# Fitting an antibody Fv to a lysine-rich helix of CKI1

One lysine stood out on this face of CKI1, a histidine kinase from Arabidopsis thaliana. Partway along a helix, it met both a glutamate and a tryptophan from the starting antibody Fv, with hydrophobic residues to one side of it and more lysines to the other.

Target sequence: RVLVVDDNFISRKVATGKLKKMGVSEVEQCDSGKEALRLVTEGLTQREEQGSVDKLPFDYIFMDCQMPEMDGYEATREIRKVEKSYGVRTPIIAVSGHDPGSEEARETIQAGMDAFLDKSLNQLANVIREIESK

Starting Fv: VH: QVQLVQSGAEVKKPGASVKVSCKASGYTFTDYYMHWVRQAPGQGLEWMGYINPSGGRTKYHQNFKDRVTMTRDTSISTAYMELSRLRSDDTAVYYCAREGVTGVYWVAFDIWGQGTTVTVSS VL: DIVMSQSPSSLSASVGDRVTITCKSSQSVLFSSDNKNYLAWYQQKPGKSPKLLIYWASTRESGVPDRFSGSGSGTDFTLTISSLQPEDFATYYCQQWYDFYTFGQGTKLEIK

Predicted structure:
Amino acid sequence: RVLVVDDNFISRKVATGKLKKMGVSEVEQCDSGKEALRLVTEGLTQREEQGSVDKLPFDYIFMDCQMPEMDGYEATREIRKVEKSYGVRTPIIAVSGHDPGSEEARETIQAGMDAFLDKSLNQLANVIREIESK
Amino acid sequence: QVQLVQSGAEVKKPGASVKVSCKASGYTFTDYYMHWVRQAPGQGLEWMGYINPSGGRTKYHQNFKDRVTMTRDTSISTAYMELSRLRSDDTAVYYCAREGVTGVYWVAFDIWGQGTTVTVSS
Amino acid sequence: DIVMSQSPSSLSASVGDRVTITCKSSQSVLFSSDNKNYLAWYQQKPGKSPKLLIYWASTRESGVPDRFSGSGSGTDFTLTISSLQPEDFATYYCQQWYDFYTFGQGTKLEIK
Repeated sequence: RVLVVDDNFISRKVATGKLKKMGVSEVEQCDSGKEALRLVTEGLTQREEQGSVDKLPFDYIFMDCQMPEMDGYEATREIRKVEKSYGVRTPIIAVSGHDPGSEEARETIQAGMDAFLDKSLNQLANVIREIESK
Repeated sequence: QVQLVQSGAEVKKPGASVKVSCKASGYTFTDYYMHWVRQAPGQGLEWMGYINPSGGRTKYHQNFKDRVTMTRDTSISTAYMELSRLRSDDTAVYYCAREGVTGVYWVAFDIWGQGTTVTVSS
Repeated sequence: DIVMSQSPSSLSASVGDRVTITCKSSQSVLFSSDNKNYLAWYQQKPGKSPKLLIYWASTRESGVPDRFSGSGSGTDFTLTISSLQPEDFATYYCQQWYDFYTFGQGTKLEIK
């Protein structure tokens, strides 16, 4: 189960199409960092109440870096705070429209994101395989 | 063959509700978003919203969000649209439409139901 | 919402004519990441549901005759019927799906 977080409608739809082609059966979407945080928090709370504390609400989160109000870096930091209380860590993949050799690359690491992917999504399968090899 | 078959025409009074069904066949129902579009007599097409059948999540146009509920039953490959607190200007043909996919890309509404006429009159 | 404006609202033409219908969006529907215009054209005959003709501004749906072609980019789009046939008298709608979904108001094509 995958969450795609992007305030841009067509970006979410394109990412969803690519993930479904790879065989991801459940792709959830949301349009803000605040909504992403709410979905993760709610999912963790529900699983704790059901006694499923080792299960994650999402197997992967694809987090757009640039969003209004709460950007992807801030959303990731807040998610990591919530996850610490549950002892879990969801793979969070940064999605951006520019190369990671900049200040954005440093902020990706500092926010606690696990990988980087440009918005073309050409490397999507490779990034997933690398994460799953661990 | 891929098709969408909708429930029959409805006549309702103002204040009532209507629930239109849309049964999909010939494809994997949960792989494609289902949309609802209406057309008042002599008027154009108006997008109402969609449901993702895989998880049941919906998105409604702001004009309908307080009155529309879209659901599905994956066991019978059927989508539903319910419109409450009907008014005379809700008289229209209501279509279900599948959002198509080619490769990894969405391709607009490639399959449409035959339409369901809903008449709201005193 | 992205507003879609079609022109003309109606036209009369004869079998064999070349007809052109335009569609203008209030915002660009070109997605730079894949270089695609999220613009479609539908045909609707009286009493029937719409039929997809063209998507991505210029790609014909399977089974659509070659006489239908789409062109344009960004905000300005054109549907052309190169040699009008009797079965082409219908109402034509453009639609964007770049930012949710909106339709043009339609263009009614009538026989002269």

All structures and shifts in binding described here came from computation, not experiment. Binder residues are marked VH or VL and numbered sequentially along each chain.

## The rim of the site and the VL aromatics

The first candidate combined VH S54N with VL F100S and was predicted to be damaging. VH Ser54, in CDR-H2, had hydrogen-bonded to the backbone of target Ser25, while VL Phe100, in CDR-L3, had rested against target Phe9. The altered Fv could not be placed reliably on CKI1. Losing the aromatic contact was a plausible cause, but either substitution could have been responsible. The start remained the running best.

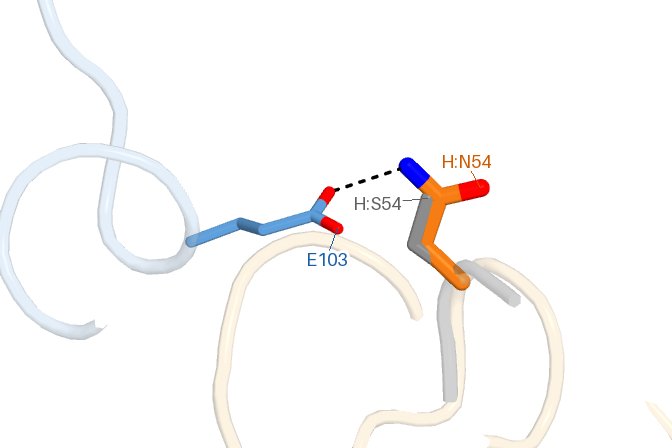
VH S54N is shown near target Glu103, with the old binder overlaid on the new pose, the old side chain gray, the new one orange and the target blue. Here and below, any dashes link polar atoms that lie close in one sampled model; the discussion ignores those that don't recur across predictions.

With VL F31Y and VL F100Y, the modelled interface improved. VL Phe31, in CDR-L1, had lain against target Ile10, Ser11 and Val14. Its replacement still touched Ile10 and Val14 and now hydrogen-bonded to Ser11. VL Tyr100 likewise stayed on target Phe9 and added a hydrogen bond to target Arg12. Tyrosine probably suited these spots because its ring covered hydrophobic surface while its hydroxyl reached a polar neighbour. Their separate contributions were unknown, and both were carried forward.

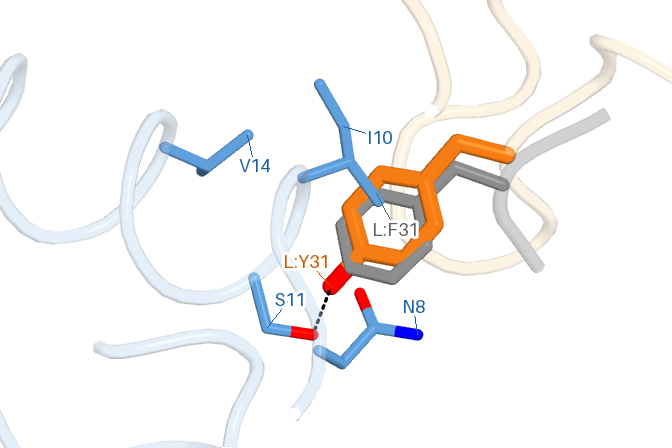
VL F31Y is shown with target Asn8, Ile10, Ser11 and Val14.

## Around target Lys13, Gln29 and Ile10

VH W106S, in CDR-H3, made the modelled interface deteriorate sharply. The tryptophan had spread across target Lys13, Thr16 and Lys20 and hydrogen-bonded to the Lys13 backbone. The serine variant gave no dependable pose. Lysine has a long hydrocarbon stem that a broad ring can lie on, and serine was presumably too small to do the same.

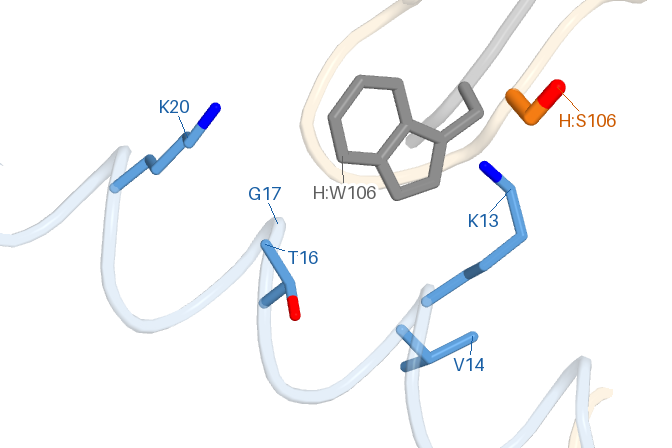
VH W106S is shown with target Lys13, Val14, Thr16, Gly17 and Lys20.

Pairing VH E99D with VL Y31F was predicted to be severely damaging. In the running best, VH Glu99 of CDR-H3 formed a salt bridge with target Lys13. Aspartate kept the charge on a shorter arm, while phenylalanine lacked the hydroxyl that VL Tyr31 could offer target Ser11. Both polar contacts may have suffered, although the pose was too uncertain to confirm it.

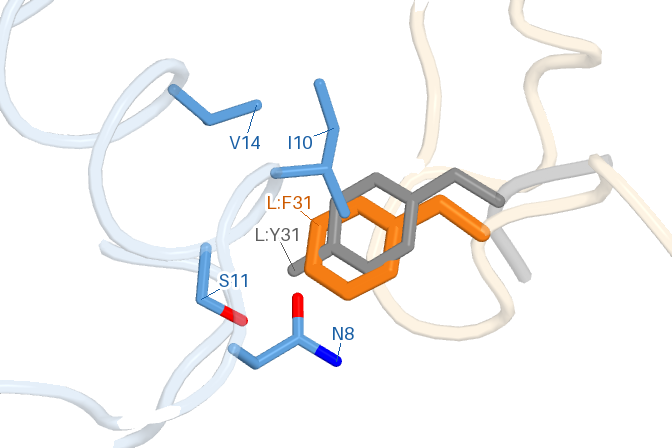
VL Y31F appears beside target Asn8, Ile10, Ser11 and Val14.

The next candidate carried VH Y33K with VL Y31F, and its modelled interface deteriorated greatly. VH Tyr33, in CDR-H1, had hydrogen-bonded to target Gln29. No trustworthy placement emerged, but a flexible cation may have been a poor replacement near a lysine-rich surface. Its effect could not be separated from the loss of the VL hydroxyl.

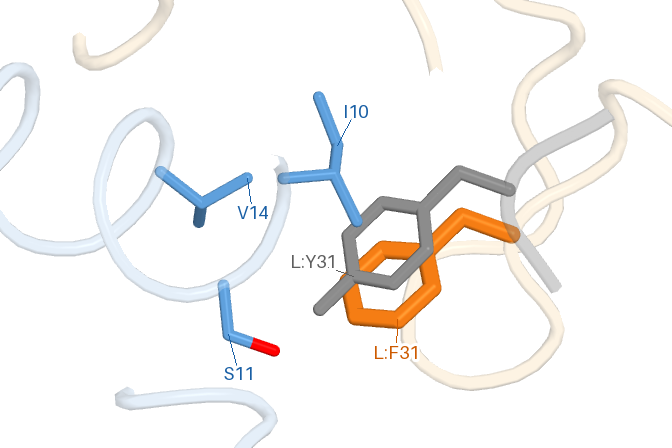
VL Y31F is drawn with target Ile10, Ser11 and Val14.

VL Y31F together with VL Y98S was also predicted to be highly damaging. VL Tyr98, in CDR-L3, had shared target Ile10 with VL Tyr31, so serine probably thinned the aromatic cover on that side chain. Again the binding geometry was unresolved. The start had adopted a pose with VL Phe31, which hinted that the partner substitutions mattered in these three pairs, though none was tested alone. None of the pairs was kept.

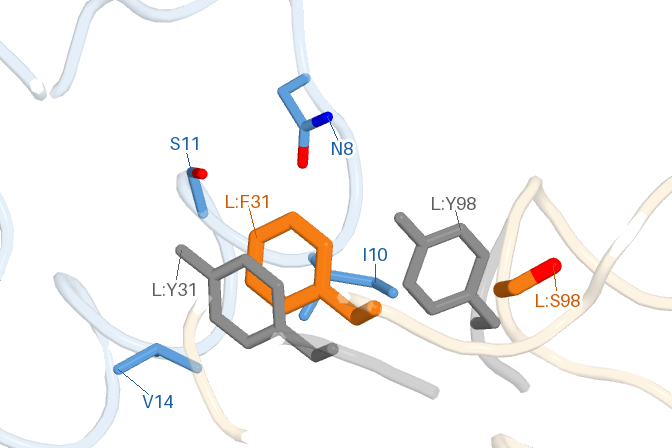
VL Y31F and VL Y98S are shown with target Asn8, Ile10, Ser11 and Val14.

## CDR-H3 along the lysine-rich turns

VH V101W was predicted to be strongly advantageous. The valine had made no persistent contact with CKI1, whereas tryptophan reached target Gly17, Lys20 and Lys21. Glycine leaves an open patch on a helix, and the indole apparently used that room to settle against the lysine stems. VH Val104 lost its contact with target Lys18, but the candidate became the running best.

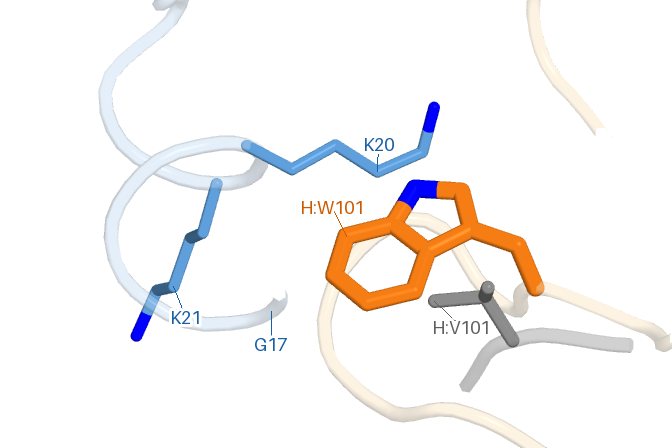
VH V101W is shown with target Gly17, Lys20 and Lys21.

When VH W101D and VH V104D were introduced, the modelled interface deteriorated. VH Asp101 traded the indole's packing for a salt bridge to target Lys21. VH Asp104 only grazed target Gly17 and Lys21, where valine had packed on the latter. Other contacts shifted too: the VH Gly103 backbone gained a hydrogen bond to target Lys21, while the VH Asp31 backbone lost one to target Lys20. Complementary charge seemed insufficient to repay the lost packing, and the running best stood.

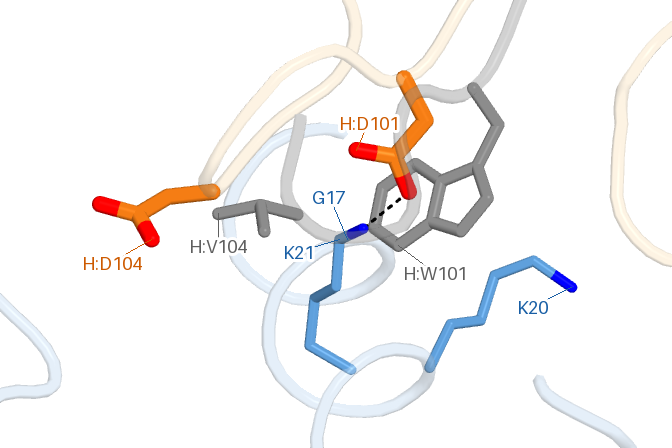
VH W101D and VH V104D appear with target Gly17, Lys20 and Lys21.

A candidate with VH V104Q and VH W106G was predicted to be very damaging. Glutamine lay against target Gly17 and Lys21, but glycine retained none of the tryptophan's hold on target Lys13, Thr16, Gly17 and Lys20. VH Trp101 left target Lys20 and Lys21 for Lys13 and Thr16, as though filling the vacancy. This suggested that one ring could not cover both ends of the patch, although glutamine may have contributed to the outcome.

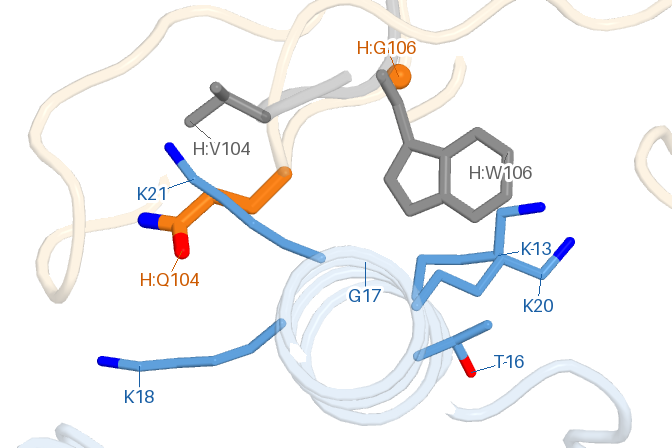
VH V104Q and VH W106G are shown with target Lys13, Thr16, Gly17, Lys18, Lys20 and Lys21.

Under VH W106H plus VL Y31M, the modelled interface deteriorated steeply. Histidine offered a smaller, more polar ring to the patch around target Lys13. Methionine had neither a ring for target Ile10 and Val14 nor a hydroxyl for Ser11. Without a credible pose, both explanations remained conjecture, and neither substitution was retained.

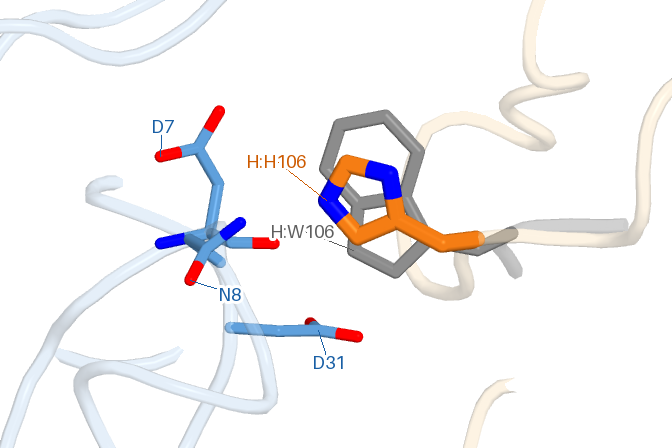
VH W106H is shown near target Asp7, Asn8 and Asp31, with the old binder overlaid on the new pose.

Combining VH V104E with VH W106Y was predicted to be slightly advantageous. Glutamate kept the valine's packing on target Lys21 and added salt bridges to Lys18 and Lys21, plus a backbone-to-backbone hydrogen bond with Lys18. Tyrosine still covered target Lys13, Thr16 and Gly17, but gave up Lys20 and the hydrogen bond to the Lys13 backbone. A salt bridge between VH Lys59 and target Asp31 also disappeared, so gains and losses may have nearly cancelled. Glutamate's extra length perhaps let it reach where aspartate had not, though the accompanying substitutions differed. Both entered the running best.

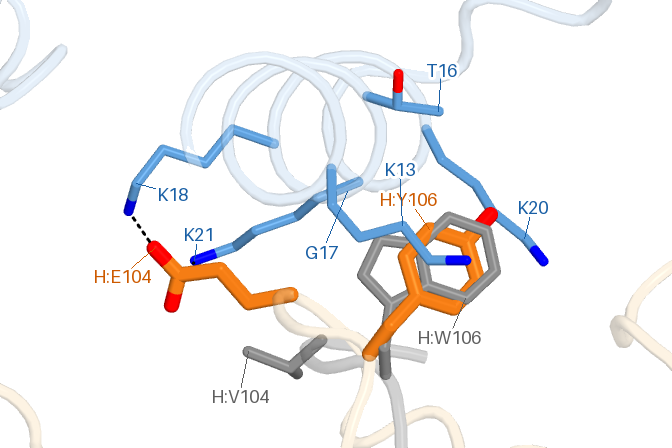
VH V104E and VH W106Y are drawn with target Lys13, Thr16, Gly17, Lys18, Lys20 and Lys21.

## Across the helix, from target Ile10 to Lys21

On its own, VL Y31S was predicted to be heavily damaging. Tyrosine had covered target Ile10, Ser11 and Val14 and hydrogen-bonded to Ser11, whereas serine merely brushed Ile10. Farther away, VH Glu104 lost its salt bridge to target Lys18, and new contacts from VH Arg57 and VH Lys59 did not compensate. A hydroxyl apparently did little without a ring to supply reach and packing.

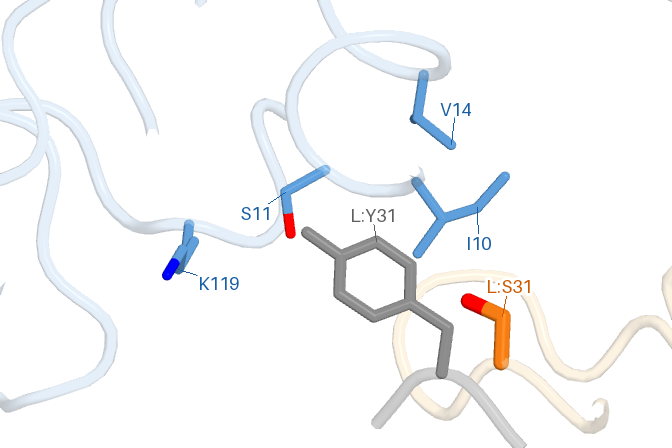
VL Y31S is shown with target Ile10, Ser11, Val14 and Lys119.

After VH E104W, the modelled interface deteriorated. Tryptophan still leaned on target Lys21, but the salt bridges to Lys18 and Lys21 and the backbone hydrogen bond were gone. VH Arg57 also switched its salt bridge from target Glu28 to Glu35. This position seemed to gain more from a long acidic side chain than from bulk, and glutamate stayed.

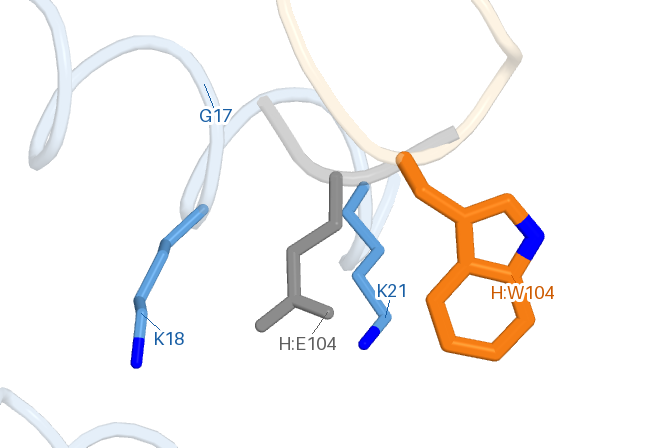
VH E104W appears beside target Gly17, Lys18 and Lys21.

VH E99Y with VL Y98F was predicted to be severely damaging. The former removed the charge that had paired with target Lys13, and the latter took the hydroxyl from a ring resting on target Ile10. The lost salt bridge was the likelier cause on chemical grounds, but no reliable pose was available and neither substitution was isolated.

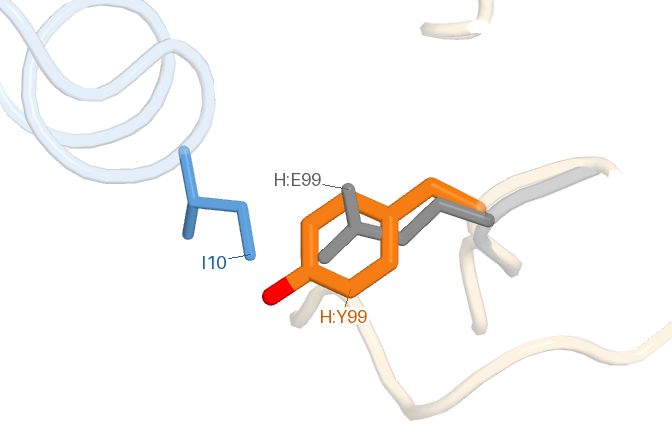
VH E99Y is shown near target Ile10, with the old binder overlaid on the new pose.

## The whole interface

The best design overall carried VH V101W, V104E and W106Y with VL F31Y and F100Y. Its modelled interface improved greatly over the start and was predicted with moderate confidence.

Final Fv: VH: QVQLVQSGAEVKKPGASVKVSCKASGYTFTDYYMHWVRQAPGQGLEWMGYINPSGGRTKYHQNFKDRVTMTRDTSISTAYMELSRLRSDDTAVYYCAREGWTGEYYVAFDIWGQGTTVTVSS VL: DIVMSQSPSSLSASVGDRVTITCKSSQSVLYSSDNKNYLAWYQQKPGKSPKLLIYWASTRESGVPDRFSGSGSGTDFTLTISSLQPEDFATYYCQQWYDYYTFGQGTKLEIK

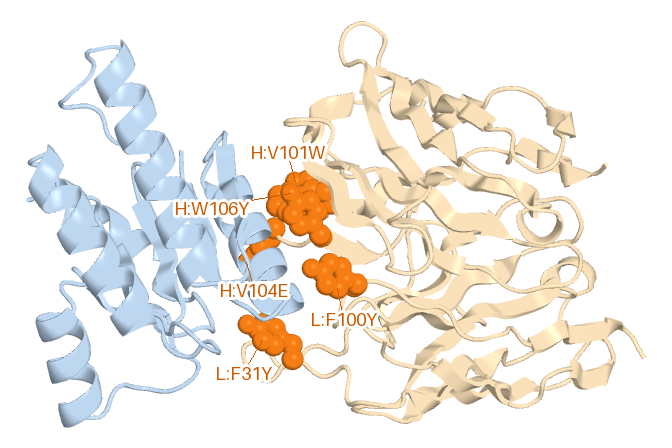
The final complex shows CKI1 in pale blue and the Fv in pale orange, with side chains that differ from the start as orange spheres.

The predictions favored aromatic cover at the hydrophobic end of the helix: VL Tyr31, Tyr38 and Tyr98 around target Ile10, and VL Tyr100 and Tyr101 on target Phe9, with hydrogen bonds to target Ser11 and Arg12. Farther along, they favored large rings against the lysine stems, namely tryptophan at VH 101 and tyrosine or tryptophan at VH 106.

The preferred charge partners were glutamates, at VH 99 for target Lys13 and at VH 104 for target Lys18 and Lys21. VH Tyr33 and Arg57 held the neighbouring target strand at Gln29 and Glu28. The predictions argued against shrinking the contact aromatics, trading broad packing for short acids, and shortening or neutralizing the glutamates, though several of those cautions rested only on paired substitutions.